# Fitting a nanobody to a MafI family immunity protein

The surface covered by this nanobody was a helical stretch and an adjoining loop on a MafI family immunity protein from Actinacidiphila bryophytorum. It presented small aliphatic side chains among two tyrosines, a threonine, a histidine and an arginine.

Target sequence: MRKMFEFLRRGDRLAARDRVARRLREANELLAPEHGYGAVAVDTYLVHYRLGEAFDCLVEISGDEEPPRFWSLLGDSLADLTAFPALGVPKAGNAEECRRRRHLSEG

Starting nanobody: EVQLVESGGGLVQAGGSLRLSCVASGITVRTSLIAWYRQPPGNERDWVATINGLVILYADSVKGRFTVSRDNAKNTLYLQMNSLEPEDTATYYCWDHKSDIWGQGTLVTVSS

Folding the sequences together gives this model.
């Protein structure tokens, strides 16, 4: 009985991991082409499933003109990372900035 | 046909330094995504650092203490480990992303 609950939670964590990896990869593709070093860094973190670091990197390299979808993808990813801290905990400042930018971009 | 060979591991006291080598064949280190991982005794393999072109990334636990470099003429990747702590004790592996090939590993033991 206890093992079944832990097994189901492990499955939910893996699904969240895969969702976050896909969303962050898409967000990285939305960045302007001039973010070459940063974009490669994000892809490299994603190869290792270092999702917190990839998230942080995306926030830190983002500019003022990112489309609303960029912040929606990051916001949805942040929700999963908050629910499953084992996937990687973003820096508090970057999480706060993401929430602020998403709110401003969606109205 | 891809082969990675780690060396340079050993016993060192806390605060000490070691340099690990990863000699590659079948790939070109200059243009490959290659990573260092480590497996502490009785634990899972943990990411340490990756070089991908001009980008070099480190796990937070090793930032400022470990440095990755390469010698393209020798097709070799290095991991310089400074300020070693007992929790750095592990078998260290290099890994090539494209081929998914691992080296045999080299053991680092840090005594207190």
């Amino acid at each position: 009985m206890r093992k079944m609950f832990e097994f189901l939670r492990r499955g939910d964590r893996l699904a969240a991991r895969d969702r976050v990896a896909r969303r962050l990869r898409e967000a990285n593709e939305l960045l302007a082409p001039e973010h070459g070093y940063g974009a490669v860094a994000v892809d490299t973190y994603l190869v290792h499933y270092r999702l917190g670091e990839a998230f942080d990197c995306l926030v830190e390299i983002s500019g003022d003109e990112e489309p609303p979808r960029f912040w929606s993808l990051l916001g949805d990813s942040l929700a999963d990372l908050t629910a499953f801290p084992a996937l990687g905990v973003p820096k508090a400042g970057n999480a706060e900035e993401c929430r602020r930018r998403r709110h401003l971009s969606e109205g | 046909e891809v082969q990675l060979v780690e060396s340079g591991g050993g016993l060192v006291q806390a605060g000490g330094s070691l340099r690990l080598s990863c000699v590659a064949s079948g790939i070109t280190v200059r243009t490959s995504l290659i990573a260092w991982y480590r497996q502490p005794p009785g634990n899972e393999r943990d990411w340490v650092a990756t070089i991908n072109g001009l980008v070099i990334l480190y796990a937070d636990s090793v930032k400022g203490r470990f440095t990755v470099s390469r010698d393209n003429a020798k097709n070799t990747l290095y991991l310089q480990m400074n300020s070693l702590e007992p929790e750095d004790t592990a078998t260290y592996y290099c890994w090539d992303h494209k081929s998914d090939i691992w080296g045999q590993g080299t053991l680092v033991t840090v005594s207190s």

Residues are numbered sequentially along each chain, not by an antibody scheme. Every structure and every effect on binding was computed by a model, not measured.

At the start, target His48 was hydrogen bonded by binder Thr50 of CDR2 and by the binder's framework residues Tyr37 and Trp47. Binder Leu33, Trp95 and His97 surrounded target Val47. Farther along the helix, binder Asn52 hydrogen bonded to target Thr44, while binder Val55 and Leu57 covered the face from target Tyr37 to Tyr45. Each trial mutated the working design, the best so far, and was compared with it. All mutations refer to the binder.

## Trial 1: A35G

The CDR1 mutation A35G gave a poorer predicted binder. Alanine had grazed target His48, whereas glycine made no lasting contact. Removing the methyl group may have left a small void or loosened the backbone.

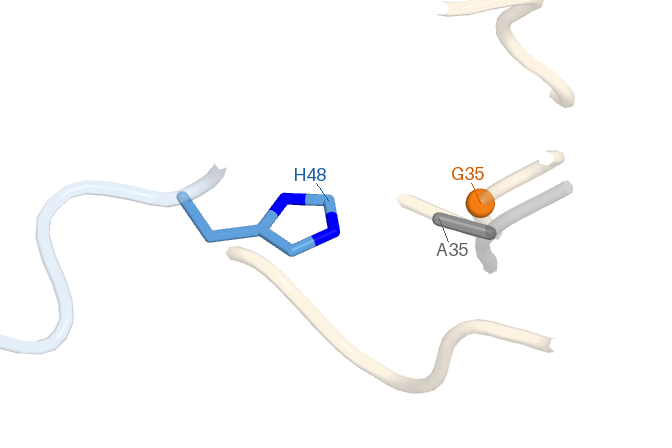
A35G beside target His48, with the old side chain in gray, the new in orange and the target in blue. Here and below, any dashes link polar atoms that lie close in one sampled model; the text counts only contacts that most of the models share.

## Trial 2: V55D and L57Y

With V55D and L57Y in CDR2, the nanobody was far less likely to bind, by the model. Valine had covered target Tyr37, Val40 and Ala41, and leucine target Ala41, Thr44 and Tyr45. The variant could not be placed reliably. Burying a carboxylate or accommodating a large ring could each have been costly.

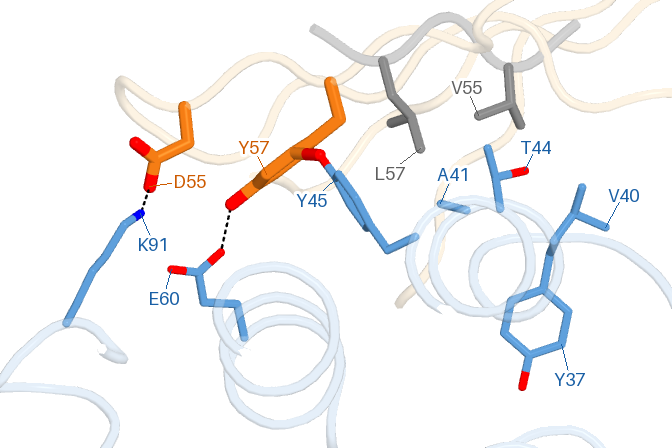
V55D and L57Y with target Tyr37, Val40, Ala41, Thr44 and Tyr45.

## Trial 3: T50M and I56Y

The pair T50M and I56Y underperformed severely in silico, leaving the binding geometry uncertain. Methionine lacked the hydroxyl with which threonine had bonded to target His48, and it needed more room. Isoleucine had only brushed target Tyr37, but its replacement may also have contributed.

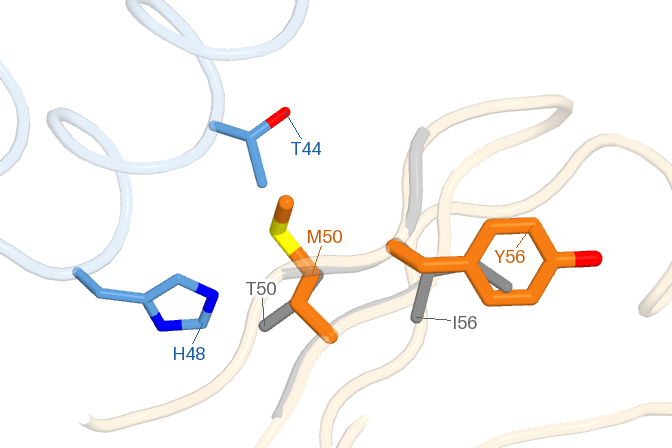
T50M and I56Y overlaid on the earlier pose, with target Thr44 and His48.

## Trial 4: L33G and A35P

Combining L33G and A35P in CDR1 produced a much poorer predicted binder, with no dependable placement. Glycine removed the side chain that had rested on target Val47, and proline may have distorted the strand near target His48.

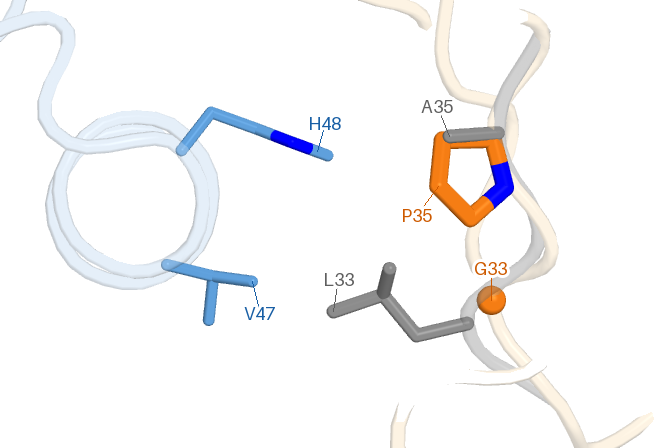
L33G and A35P overlaid on the earlier pose, with target Val47 and His48.

## Trial 5: L54P

The CDR2 mutation L54P outperformed the starting sequence in silico and entered the working design. Leucine had scarcely reached target Tyr37, whereas proline lay against it. Proline rings pair well with aromatic faces, and the restricted backbone may also have steadied the loop.

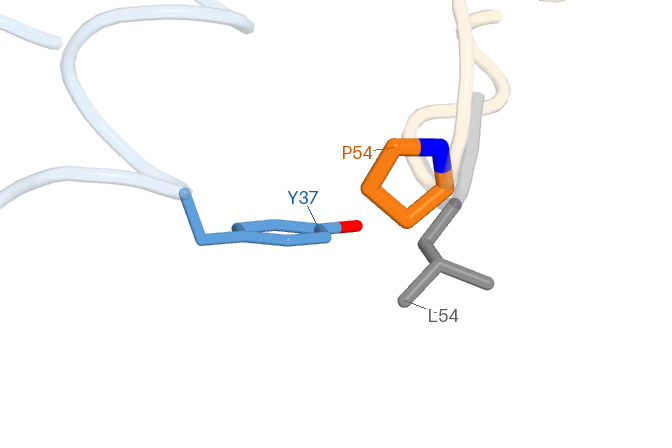
L54P beside target Tyr37.

## Trial 6: P54Y and H97Y

Introducing P54Y with the CDR3 mutation H97Y made binding less likely, by the model. Binder Tyr54 kept contact with target Tyr37 and added a hydrogen bond to its backbone, while binder Tyr97 met target Val47 as histidine had. These contacts did not explain the decline, and they showed that an extra hydrogen bond need not improve a design.

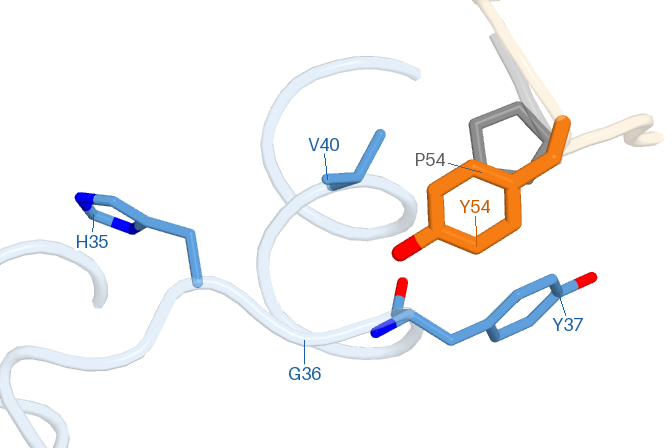
P54Y with target His35, Gly36, Tyr37 and Val40.

## Trial 7: P54N and V55I

The variant carrying P54N and V55I was a far poorer predicted binder. Asparagine only skimmed target Tyr37, while isoleucine covered the same residues as valine. Binder Asn52 gained packing against target Val40 and Thr44, but binder Leu57 lost target Ala41 and binder Trp95 lost target His48. The extra bulk of isoleucine may have shifted the interface, although neither mutation was tested alone.

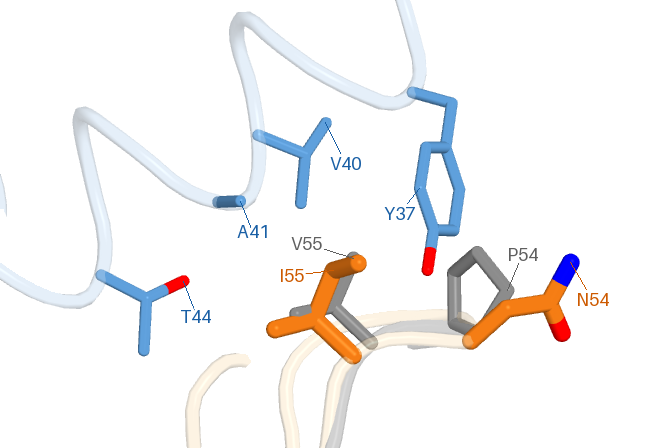
P54N and V55I with target Tyr37, Val40, Ala41 and Thr44.

## Trial 8: T50S and P54N

Pairing T50S with P54N gave a better predicted binder, and both were carried forward. Serine kept the hydrogen bond to target His48 but shed threonine's packing against target Thr44 and His48. Binder Asn54 touched target Tyr37 only lightly, and binder Asn52 gained contact with target Val40. A smaller residue at position 50 perhaps let the helix settle more comfortably. The presence of P54N here also cast suspicion on V55I in trial 7.

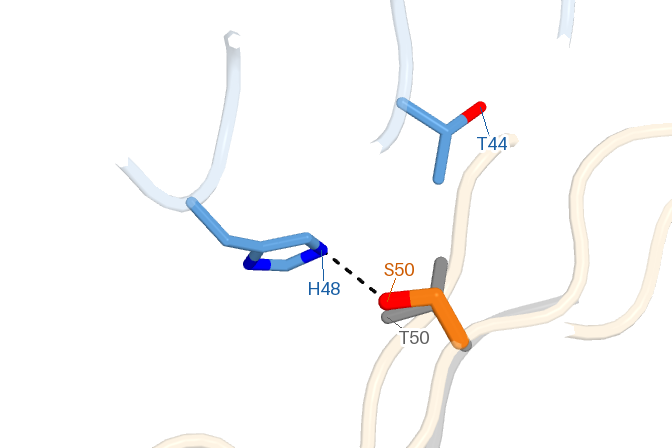
T50S with target Thr44 and His48.

## Trial 9: R30S and A59V

With R30S in CDR1 and A59V in CDR2, the nanobody was more likely to bind, by the model, and became the working design. Position 30 had no persistent target contact before or after. Valine, unlike alanine, just reached target Arg50, and binder Asp60 no longer lay near target Glu53. The new contact or reduced repulsion between the two acids may have helped, but the trial did not separate the mutations.

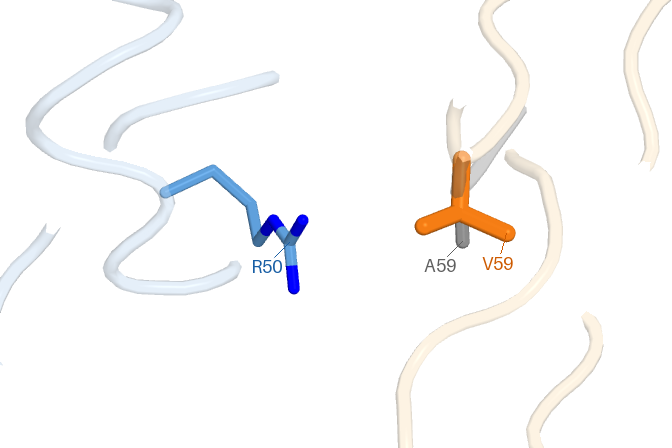
A59V beside target Arg50.

## Trial 10: S50G and N54D

Together, S50G and N54D underperformed greatly in silico, and no reliable complex emerged. Glycine removed the hydroxyl that had bonded to target His48, while aspartate introduced a charge where asparagine had bordered target Tyr37. Either could have been responsible.

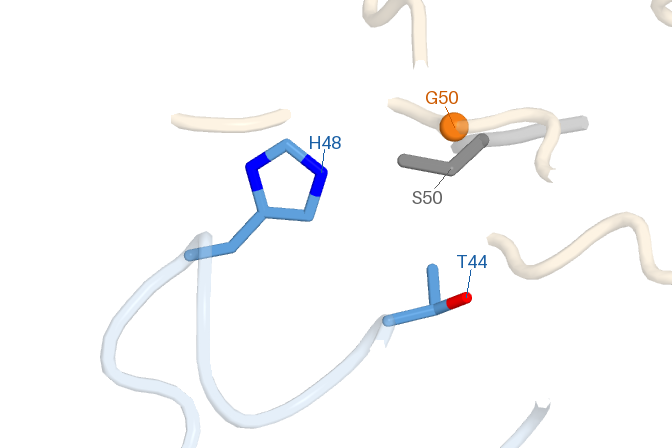
S50G with target Thr44 and His48.

## Trial 11: N52D and W95F

The mutations N52D and W95F made binding far less likely, by the model, which found no convincing orientation. Asparagine had touched target Val40 and bonded to target Thr44, and a charged aspartate cannot donate a hydrogen bond as an amide can. In CDR3, phenylalanine may have been too small to span target Val47 and His48 as tryptophan had.

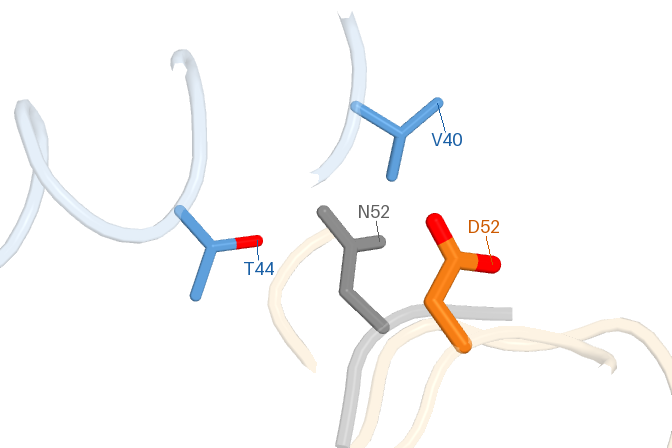
N52D with target Val40 and Thr44.

## Trial 12: S50T and N54L

Restoring two starting residues through S50T and N54L yielded a poorer predicted binder. Threonine kept the hydrogen bond and again pressed on target Thr44 and His48, while leucine merely grazed target Tyr37. Binder Asn52, however, lost target Val40. Closer packing at one site apparently did not mean a better overall fit.

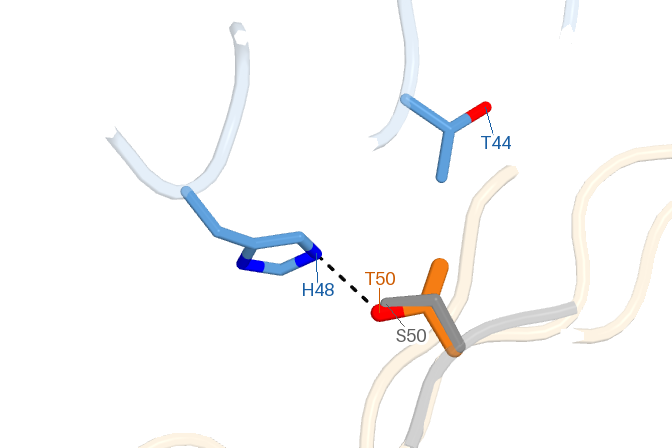
S50T with target Thr44 and His48.

## Trial 13: L33P and A35R

A much poorer predicted binder resulted from L33P and A35R, and its position was unresolved. Proline replaced the leucine lying against target Val47. Arginine probably found little room for its long, charged side chain where alanine had sat beside target His48.

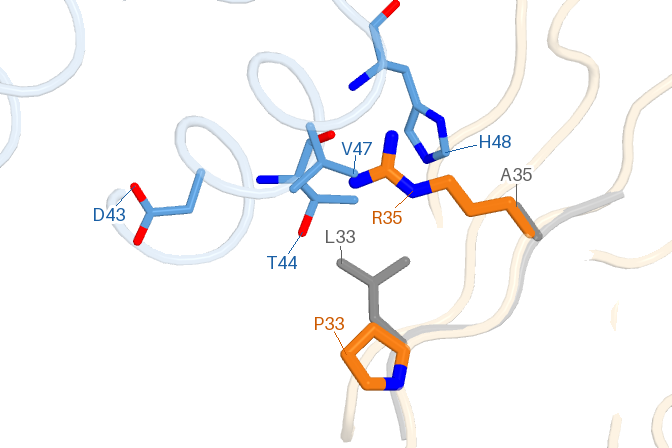
L33P and A35R overlaid on the earlier pose, with target Asp43, Thr44, Val47 and His48.

## Trial 14: S50T and V59A

The reversions S50T and V59A underperformed by a wide margin in silico. Threonine regained its packing against target Thr44 and His48, and alanine lost the light touch on target Arg50. The decline exceeded that of trial 12, which shared S50T, suggesting that binder Val59 mattered more than its slight contact implied.

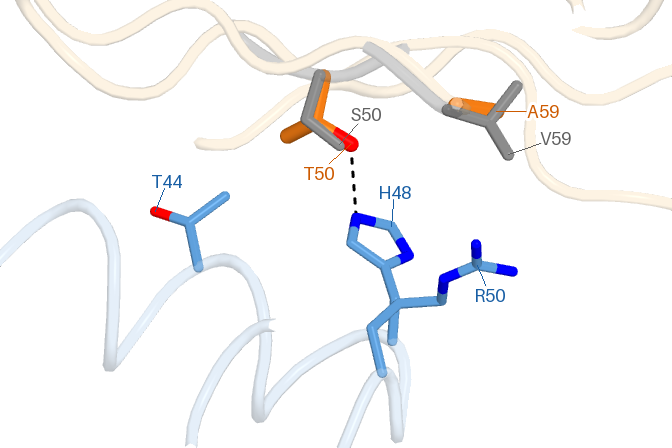
S50T and V59A with target Thr44, His48 and Arg50.

## Trial 15: H97Y and K98S

With H97Y and K98S in CDR3, the nanobody was about as likely to bind, by the model, and neither mutation was kept. Tyrosine took over histidine's contact with target Val47, while position 98 stayed out of the interface. Either ring seemed adequate, making P54Y the likelier cause of the decline in trial 6.

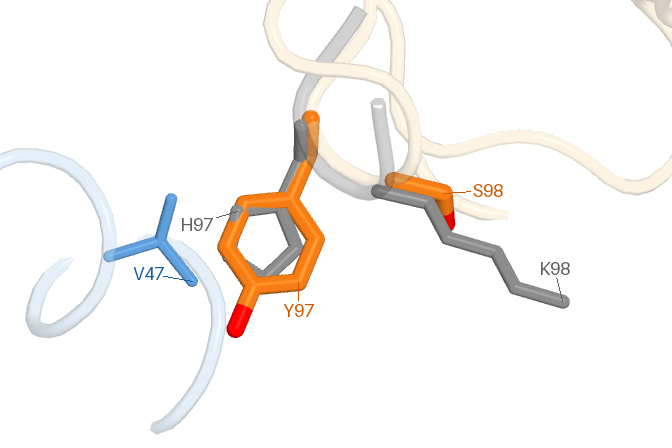
H97Y and K98S with target Val47.

## Trial 16: N52R and V55F

The CDR2 pair N52R and V55F gave a far poorer predicted binder that could not be positioned with confidence. Asparagine had bonded to target Thr44, and valine had fitted against target Tyr37, Val40 and Ala41. The larger replacements probably crowded the helix.

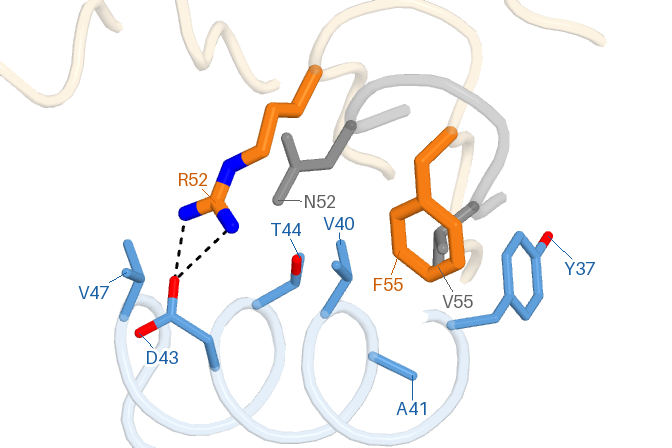
N52R and V55F with target Tyr37, Val40, Ala41, Asp43, Thr44 and Val47.

## Trial 17: N54L

On its own, N54L roughly matched the working design in silico, so asparagine stayed. Leucine made fuller contact with target Tyr37 without evident benefit. Because trial 12 differed from this variant only by S50T, its decline could now be traced to threonine, supporting serine at position 50.

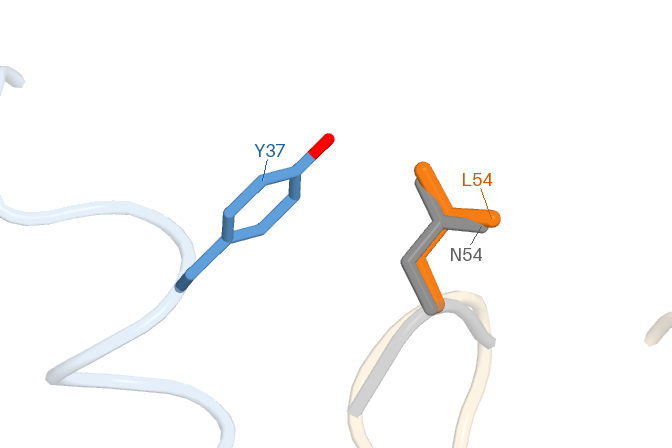
N54L beside target Tyr37.

## Trial 18: L33K

The single mutation L33K left the nanobody far less likely to bind, by the model, with no trustworthy pose. Leucine had offered target Val47 a nonpolar partner, and lysine probably introduced a charge that was costly to bury. Unlike trials 4 and 13, this trial isolated position 33.

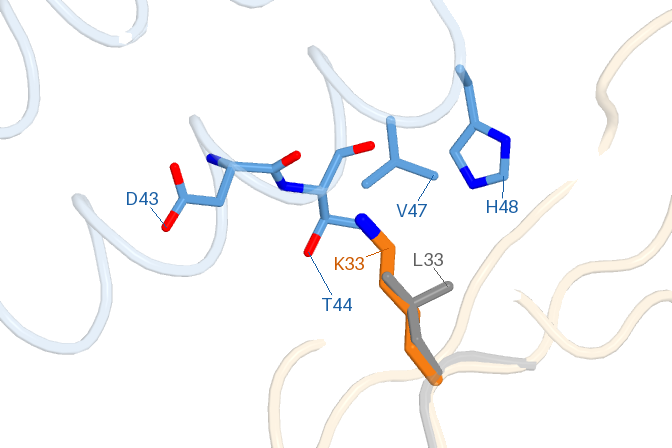
L33K overlaid on the earlier pose, with target Asp43, Thr44, Val47 and His48.

## Trial 19: N54G and I56P

The combination of N54G and I56P underperformed in silico. Glycine lost the faint contact with target Tyr37, while proline brushed that residue as isoleucine had. Between them, binder Val55 lost target Ala41, suggesting that the altered backbone had displaced it.

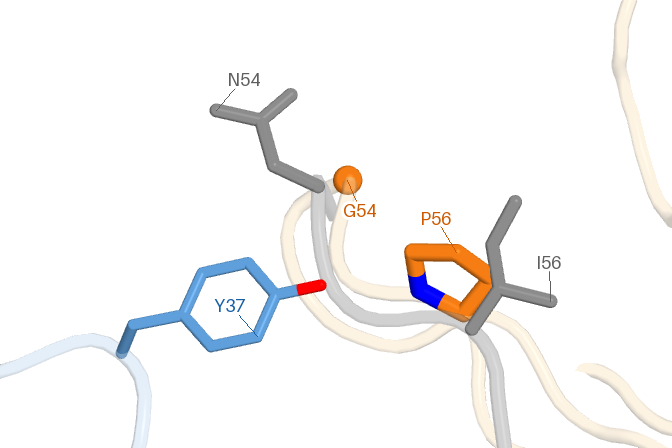
N54G and I56P beside target Tyr37.

## The final design and what the target wants

The best design was that of trial 9, a far better predicted binder than the start, with a confidently modelled interface. It carried R30S, T50S, L54N and A59V.

Final sequence: EVQLVESGGGLVQAGGSLRLSCVASGITVSTSLIAWYRQPPGNERDWVASINGNVILYVDSVKGRFTVSRDNAKNTLYLQMNSLEPEDTATYYCWDHKSDIWGQGTLVTVSS

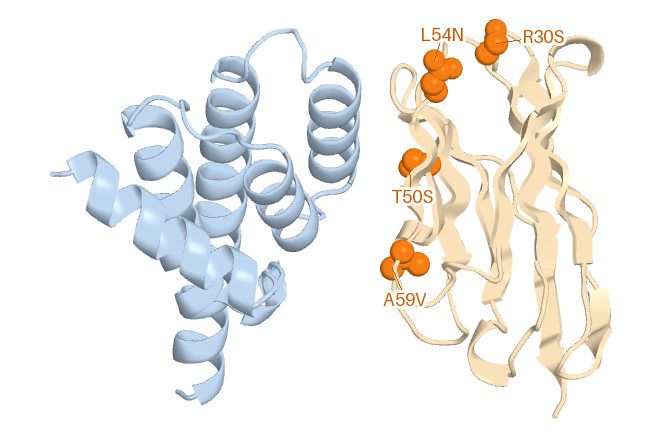
The final complex, with the target in pale blue, the binder in pale orange and side chains that differ from the start as orange spheres.

The predictions favored surrounding target His48 with binder Tyr37, Trp47 and Trp95, plus a small hydroxyl at position 50, serine in preference to threonine. Target Val47 was best served by nonpolar leucine at binder position 33, with either histidine or tyrosine at 97. Along the helix, they favored the neutral amide of binder Asn52 facing target Thr44 and aliphatic binder Val55 and Leu57, with binder Val59 near target Arg50, although these preferences rested on paired mutations. Binder position 54 was more permissive, accepting proline, asparagine or leucine.

Designs fared worse in the model with lysine at binder position 33 or glycine at 35, and in combinations that put charge or extra bulk at 35, 52 or 55, removed the hydroxyl at 50, or introduced proline at 33, 35 or 56.